# Fitting a nanobody to YozA

A methionine on one helix of YozA, a protein from Chloroflexota, lies between acidic residues on one side and aromatic rings on the other. The starting nanobody reaches across this mixed surface and onto a neighbouring loop. Every structure and binding outcome described here comes from computer prediction, not from measurement.

The target sequence is: MMVKEEVNPNLSFEDAERMATTFKGLADPTRLKILAVLLQGDACVSELAERVQISQSAVSHQLRLLRHLRFVSARREGQQIIYHIDDEHIEDLFMQAYAHGKHMESVAEER

The starting nanobody is: DVQLVESGGGLVQPGGSLRLSCAASESSFRIYLMAWYRQGPGEQRELVAVITSSGNSKYADSVKGRFTISRDNAKNMVYLLMSNLRPEDTAVYYCNRFLYTPWGQGTQVTVSS

Backbone model:
């Protein structure tokens, strides 16, 4: 017995909600700066705090959010916790968002 | 820390081709976004191309269709194949992690008849 596959011509509410959660997770300048550092290499909290120029407690808070969304993961190396990118799609999203931002900068300068 | 060494620059006539190479040392962490930048005489450094760890890429409008960025993750290599070169492509070319500082020495490309 063959079941005919139903085509849904619309984005489901559940898929739209998941997409919205992903974009909300990225929609913060401090979180994007943390992700930028992690896209250059793995790092611990103190290293992230230094490079982003915020407190370690602020970094830890942001990392908890990013881990919950599964954008980043942690591993233990001795007494340190090392964070790294865990979702390959973050590379593409970051690259595209950066490129779009530079395009908008160019348009504004033409005025 | 990761060391990056650019090579493959040189003097070429307009219309010519060059392949730049970037060798990255082994590291204990993954590098996700890699890029080529260039700086011409009296100009600001500009992004030429960027590539993800899976091989997706974006290019500056000025080089699109003429340049190809690629990478070999197994060999820790990033490449820039430059075709149909023009005098305005004359610059020092830099390989780096995307948005990372500091910069290496770069490799000079000169396009001149």
């Amino acid at each position: 017995m063959m079941v005919k596959e139903e085509v849904n011509p619309n984005l489901s509410f559940e898929d739209a909600e998941r997409m919205a959660t992903t974009f909300k997770g990225l929609a913060d300048p401090t979180r994007l700066k943390i992700l930028a550092v992690l896209l250059q290499g793995d790092a611990c909290v103190s290293e992230l705090a230094e490079r982003v120029q915020i407190s370690q407690s602020a970094v830890s808070h942001q990392l908890r959010l990013l881990r919950h969304l599964r954008f980043v993961s942690a591993r233990r190396e001795g007494q340190q916790i090392i964070y790294h990118i865990d979702d390959e799609h973050i590379e593409d999203l970051f690259m595209q968002a950066y490129a779009h931002g530079k395009h908008m900068e160019s348009v504004a300068e033409e005025r | 820390d990761v060391q990056l060494v650019e090579s493959g620059g040189g003097l070429v006539q307009p219309g010519g081709s060059l392949r730049l190479s970037c060798a990255a040392s082994e590291s204990s962490f993954r590098i996700y976004l890699m890029a080529w930048y260039r700086q011409g005489p009296g100009e600001q450094r500009e992004l030429v191309a960027v590539i993800t760890s899976s091989g997706n890429s974006k290019y500056a409008d000025s080089v699109k269709g003429r340049f190809t960025i690629s990478r070999d993750n197994a060999k820790n290599m990033v490449y820039l194949l430059m075709s149909n070169l023009r005098p305005e492509d004359t610059a020092v070319y830099y390989c780096n992690r995307f948005l990372y500082t500091p910069w290496g020495q770069g490799t000079q490309v000169t396009v001149s008849s």

Numbering runs sequentially along each chain, without an antibody scheme. The nanobody's CDR2 loop faces the methionine, Met95, and the target's acidic Glu91 and Asp92. CDR1 lies against target residues Leu39, Gly41, Asp42 and Ile85, while CDR3 meets Gln40, Arg51, Phe94 and Tyr98. Each trial edits the current lead, which at first is the starting design.

## Around the target's Glu91

What does S54N do in CDR2? It ranks higher and becomes the current lead. The binder's Ser54 has no lasting contact with the target, whereas Asn54 brushes the target's Glu88, Glu91 and Asp92. A longer polar side chain may suit this acidic rim, though such light contacts explain little.

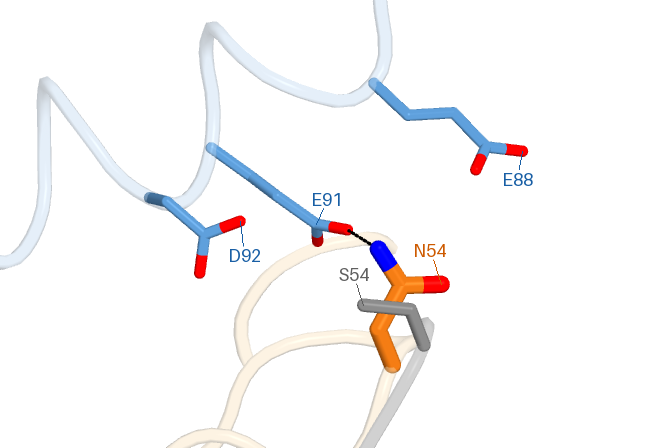
S54N near the target's Glu88, Glu91 and Asp92, with the old side chain in gray, the new one in orange and target residues in blue. The close-ups each come from a single predicted structure, whose polar contacts are dashed; the text counts only contacts that most of the models share.

How does Y32F fare in CDR1? Predicted affinity is far lower, and the edit is dropped. The binder's Tyr32 pairs backbone to backbone with the target's Leu39, rests against Leu39, Ile85 and Glu91, and hydrogen-bonds to the backbone of Ile85. With phenylalanine, no reliable bound structure emerges. Losing the hydroxyl, and so the Ile85 bond, may be what matters in this particular design.

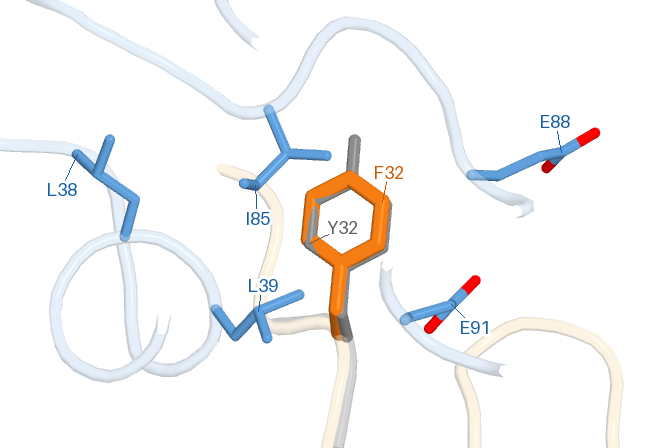
Y32F beside the target's Leu39, Ile85 and Glu91.

What follows from S53T in CDR2? The design ranks much lower. The binder's Ser53 hydrogen-bonds to the target's Glu91 through both backbone and side chain, and Thr53 does the same. The contacts do not explain the loss, although the added methyl group could strain a tight turn.

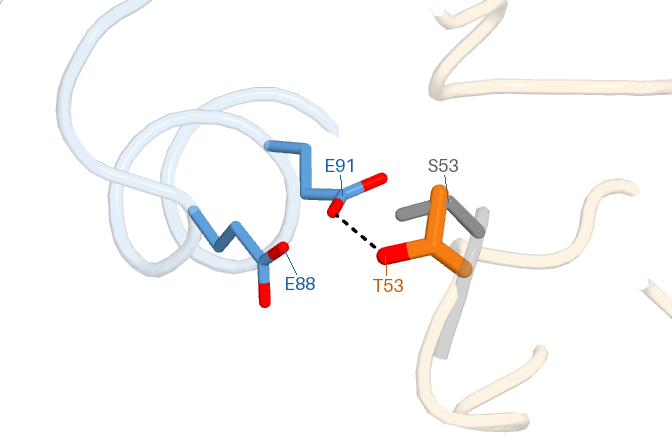
S53T with the target's Glu88 and Glu91.

What about T52I, next door? It is predicted to diminish binding sharply. The binder's Thr52 nestles against the target's Glu91, Asp92 and Met95, but the isoleucine variant has no dependable placement. Isoleucine is larger and lacks a hydroxyl, probably a poor match for a snug spot bordered by acids.

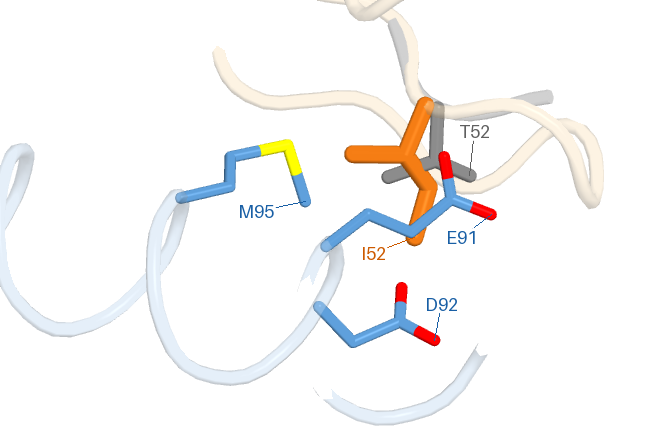
T52I overlaid on the earlier pose, by the target's Glu91, Asp92 and Met95.

## The helix face and the Leu39 edge

Where does F98L, in CDR3, leave the design? It ranks far lower. The binder's Phe98 lies against the target's Phe94 and Tyr98, while its backbone hydrogen-bonds to Gln40. With leucine the binding position becomes uncertain, suggesting that hydrophobicity alone cannot replace a flat ring among these aromatics.

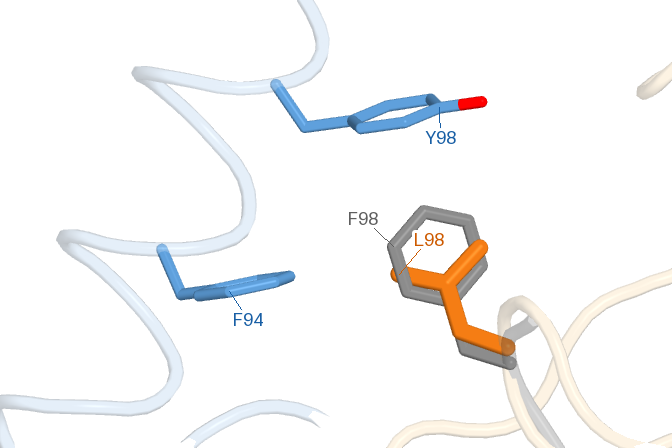
F98L overlaid on the earlier pose, with the target's Phe94 and Tyr98.

How does CDR1 respond to I31F? Predicted affinity falls steeply. The binder's Ile31 only grazes the target's Leu39 and Gln40, yet phenylalanine leaves no convincing complex. So light a contact hardly accounts for this; the ring might disturb the shape of the loop.

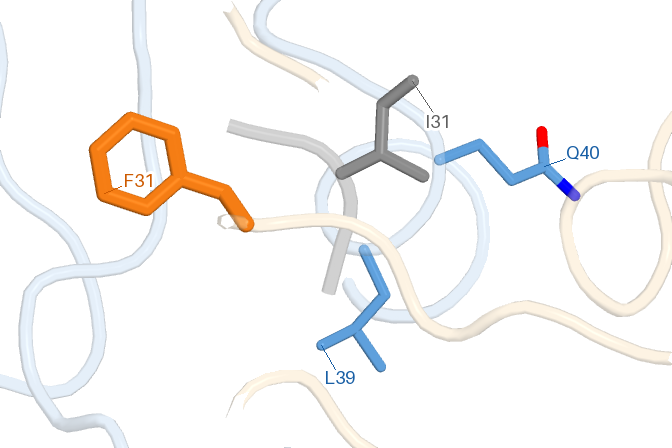
I31F overlaid on the earlier pose, near the target's Leu39 and Gln40.

What happens with N56Y in CDR2? The variant ranks much lower. The binder's Asn56 hydrogen-bonds to the target's Asp92, and the tyrosine version cannot be placed with confidence. A short amide can donate to a nearby carboxylate, whereas tyrosine probably carries its hydroxyl too far out.

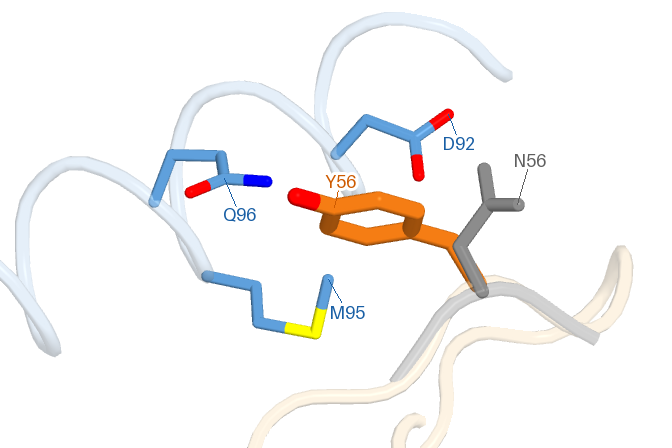
N56Y overlaid on the earlier pose, by the target's Asp92, Met95 and Gln96.

What does T52Q make of the threonine site in CDR2? It is predicted to diminish binding greatly. The fit of the binder's Thr52 against the target's Glu91, Asp92 and Met95 gives way to an unsettled complex. Glutamine is polar, so polarity alone seems insufficient, and its length is a likely problem.

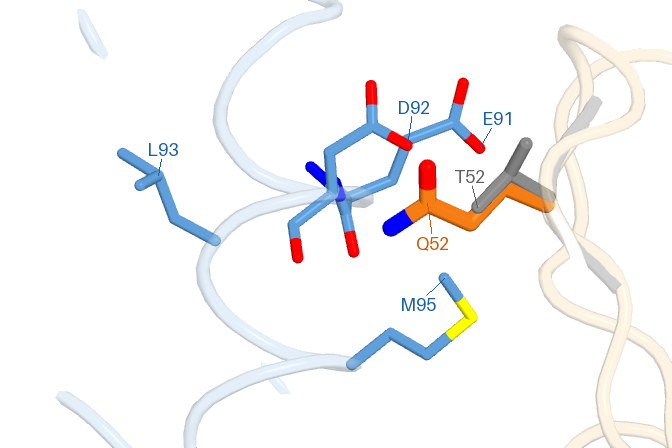
T52Q overlaid on the earlier pose, facing the target's Glu91, Asp92 and Met95.

And T52Y, at the same position? This design also ranks far lower, with no trustworthy bound arrangement. Isoleucine, glutamine and tyrosine differ in chemistry, but all are larger than threonine. The simplest inference is that the target's helix leaves little room here.

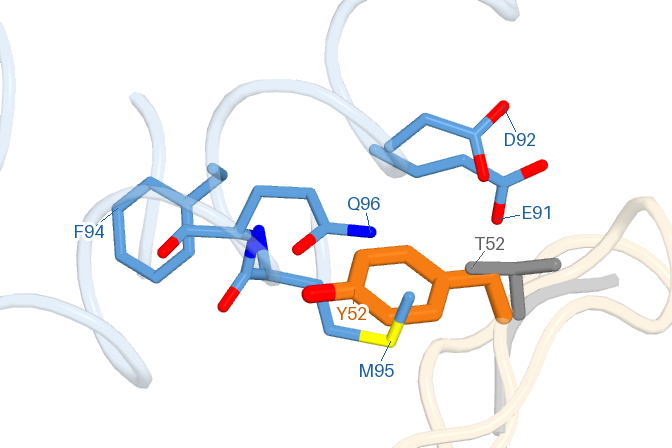
T52Y overlaid on the earlier pose, along the target's Glu91, Asp92, Phe94, Met95 and Gln96.

## The Gln40 to Asp42 stretch and the acidic rim

What comes of F29Y + L33K + T52K, spanning CDR1 and CDR2? Predicted affinity is much lower. In the current lead, the binder's Phe29 touches the target's Gly41 and Asp42, Leu33 touches Glu91, and Thr52 sits against the helix. The variant has no credible pose, despite offering lysines to an acidic patch. Crowding at position 52 would fit the earlier trials, but no single edit can be blamed.

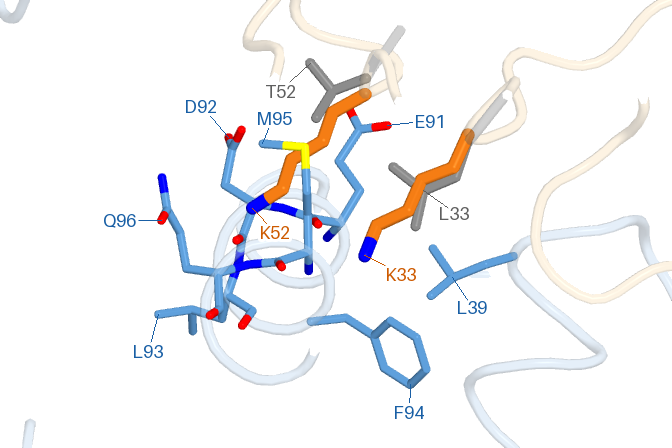
L33K + T52K overlaid on the earlier pose, with the target's Leu39, Glu91, Asp92 and Met95.

What is the effect of R97L in CDR3? It ranks far lower. The binder's Arg97 lies along the target's Gln40 and hydrogen-bonds to its backbone. Leucine's side chain cannot donate such a bond, which may be why the complex is no longer well defined.

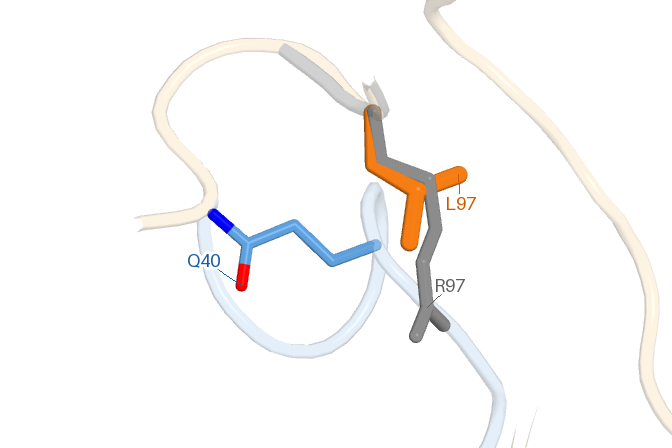
R97L beside the target's Gln40.

How does R30Y play out in CDR1? It is predicted to diminish binding markedly. The binder's Arg30 makes only glancing contact with the target's Gly41 and Glu88, but with tyrosine the docking becomes unreliable. Positive charge near Glu88 may be useful even without close packing.

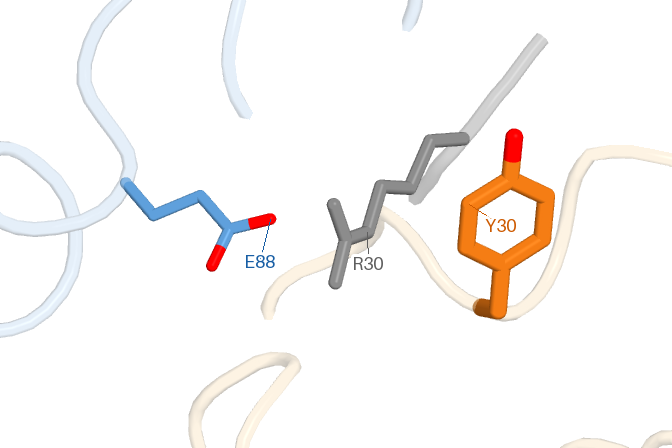
R30Y overlaid on the earlier pose, near the target's Glu88.

What does S53N bring to CDR2? Predicted affinity is far lower. The binder's Ser53 hydrogen-bonds to the target's Glu91, while the asparagine variant finds no secure position. Together with the threonine result, this suggests that being able to donate a hydrogen bond is not enough, and that serine's small size matters.

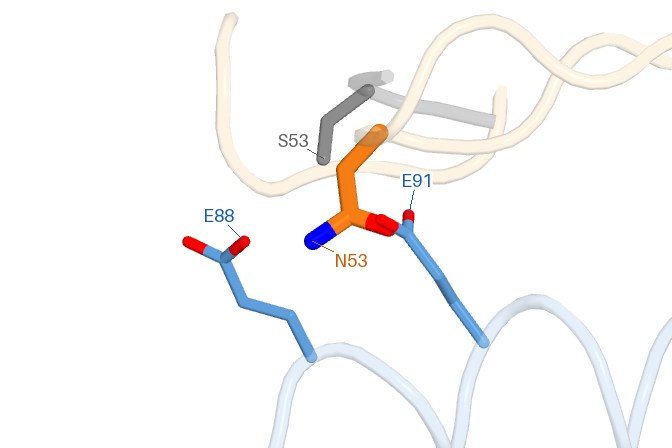
S53N overlaid on the earlier pose, with the target's Glu88 and Glu91.

What happens to CDR1 with F29S? The design ranks higher and takes over as the current lead. Like Phe29, the binder's Ser29 touches the target's Gly41 and Asp42, and it adds a hydrogen bond to the backbone of Asp42. A small hydroxyl plausibly suits this polar loop better than a hydrophobic ring.

The rest of the interface shifts too. The binder's Leu33 now reaches the target's Met95, Lys58 stops packing against Gln96, and Tyr32 loses its hydrogen bond to Ile85.

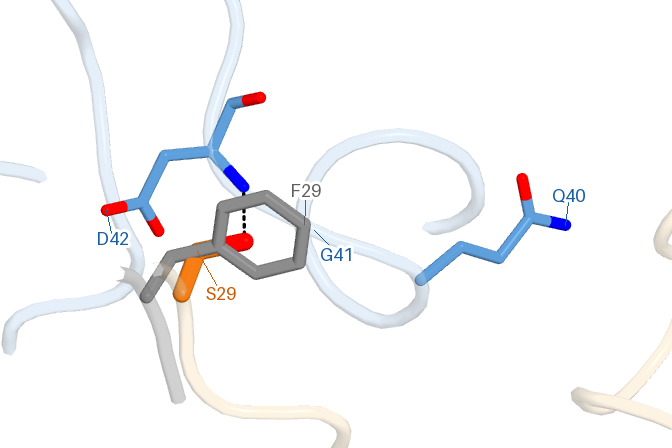
F29S at the target's Gln40, Gly41 and Asp42.

## Across Phe94, Met95 and Tyr98

How does S53L + R97D + F98R, in CDR2 and CDR3, compare? It ranks much lower, and no clear binding mode remains. The edits replace the binder's serine at the target's Glu91, reverse the charge beside Gln40, and put a cation in place of the ring against Phe94 and Tyr98. Each position has already proved sensitive, so their shares cannot be separated.

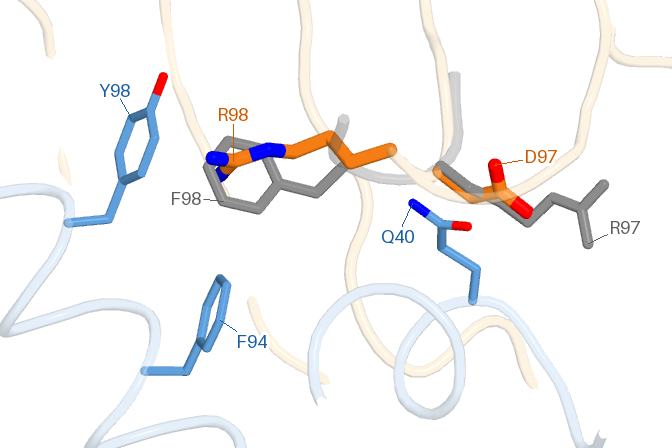
R97D + F98R overlaid on the earlier pose, by the target's Gln40, Phe94 and Tyr98.

What results from S29K + L33G + N56Y, in CDR1 and CDR2? Predicted affinity drops heavily, and the pose is uncertain. The binder gives up the serine bonded to the target's Asp42, the leucine against Glu91 and Met95, and the asparagine bonded to Asp92. N56Y alone ranked far lower in an earlier lead, so this trial says little about the other edits.

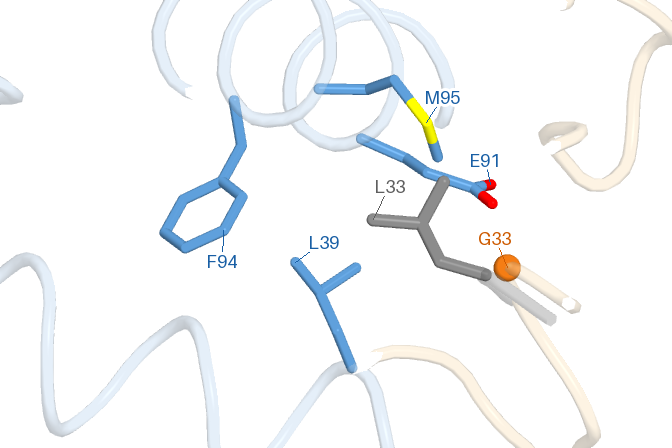
L33G near the target's Leu39, Glu91, Phe94 and Met95.

What does Y32F + S57A + K58V do in and around CDR1 and CDR2? It is predicted to boost binding, and all three edits pass into the current lead. The binder's Phe32 keeps the backbone pairing with the target's Leu39 and the packing against Leu39, Ile85 and Glu91. Ala57, like Ser57, skims Met95, but no longer brushes the target's Ser106. Val58 retains Lys58's contacts with Met95 and Ala99, while shedding those with Met104 and Glu105 and the hydrogen bonds to Gln96 and Ser106.

A compact hydrophobic residue may suit the Met95 and Ala99 surface, though no edit can take the credit alone. Why is Y32F tolerated now? Possibly because the Ile85 hydrogen bond has already disappeared with F29S, leaving less to lose. The accompanying edits could also compensate.

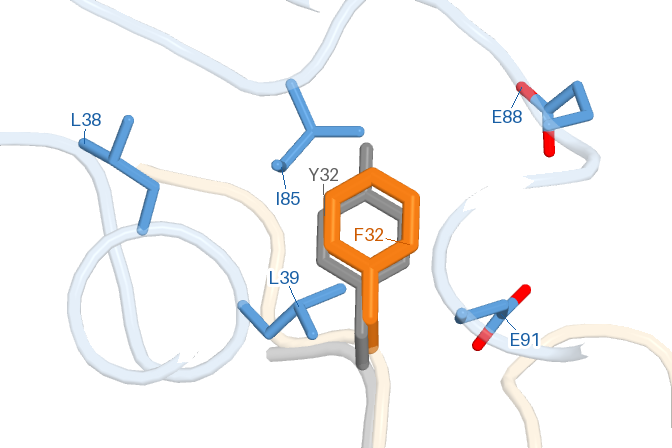
Y32F with the target's Leu38, Leu39, Ile85, Glu88 and Glu91.

How does F98Y fare in CDR3? It ranks far lower. The new tyrosine keeps the backbone hydrogen bond to the target's Gln40 and still lies against the target's Phe94 and Tyr98, so the contacts offer no explanation. One possibility is that a hydroxyl is costly to bury in this hydrophobic patch.

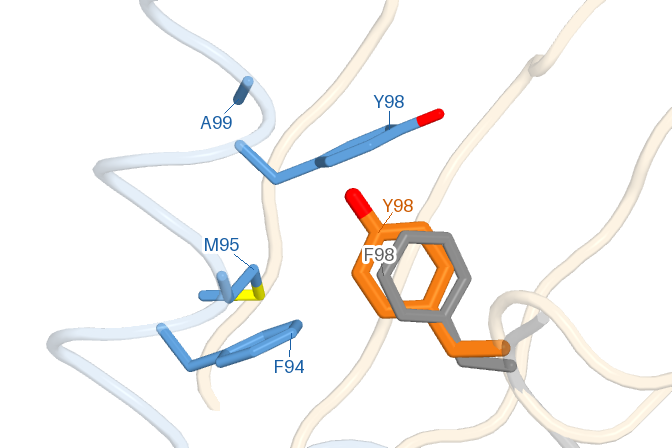
F98Y beside the target's Phe94, Met95, Tyr98 and Ala99.

And what of L99K, its CDR3 neighbour? Predicted affinity is lower, so the current lead stands. The binder's Leu99 rests on the target's Phe94 and Tyr98. Lys99 keeps the backbone bond to Gln40, touches Tyr98 and adds a hydrogen bond to it, but loses Phe94. Elsewhere, the binder's Leu33 gains contact with Phe94, and its Asp61 comes close to the like-charged target residue Glu105. The new bond apparently does not repay the lost hydrophobic cover and possible repulsion.

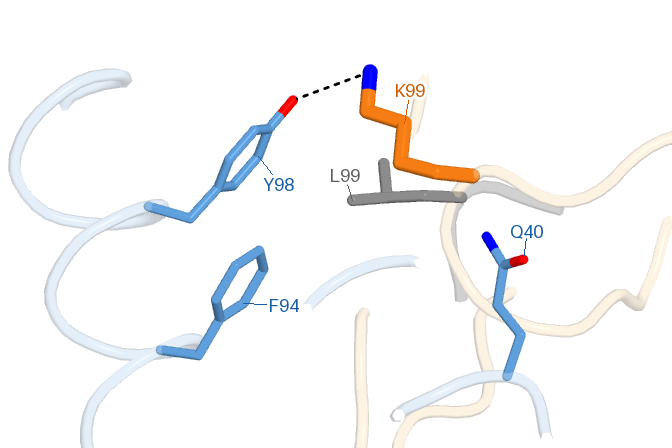
L99K with the target's Gln40, Phe94 and Tyr98.

## The whole interface

The best design carries F29S + Y32F + S54N + S57A + K58V and ranks far higher than the start. Its predicted interface is confident and includes a salt bridge from the binder's Arg30 to the target's Glu88.

Its sequence is: DVQLVESGGGLVQPGGSLRLSCAASESSSRIFLMAWYRQGPGEQRELVAVITSNGNAVYADSVKGRFTISRDNAKNMVYLLMSNLRPEDTAVYYCNRFLYTPWGQGTQVTVSS

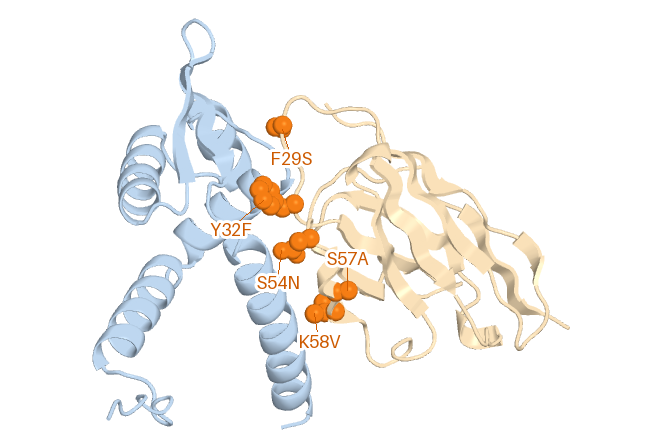
The final complex, with the target in pale blue, the binder in pale orange and the side chains that differ from the start as orange spheres.

Against the target's Glu91 and Asp92, the predictions favor compact polar residues on the binder: Thr52, Ser53 and Asn56, with Asn54 at the rim. At the target's Phe94 and Tyr98, they favor hydrophobic cover from Phe98 and Leu99, whose backbones bond to Gln40. The binder's Arg97 adds a bond to the Gln40 backbone, and Arg30 supplies positive charge near Glu88.

The target's Gly41 and Asp42 loop appears to prefer a small hydrogen-bonding residue such as Ser29. Binder position 32 holds a ring against Leu39 and Ile85, and whether it needs a hydroxyl seems to depend on the rest of the design. The binder's Leu33, Val50 and Val58 cover Met95, although none is tested alone.

The predictions argue against enlarging binder positions 52, 53 or 56, placing rings at 30 or 31, removing Arg97, exchanging Phe98 even for a close relative, or putting lysine at 99.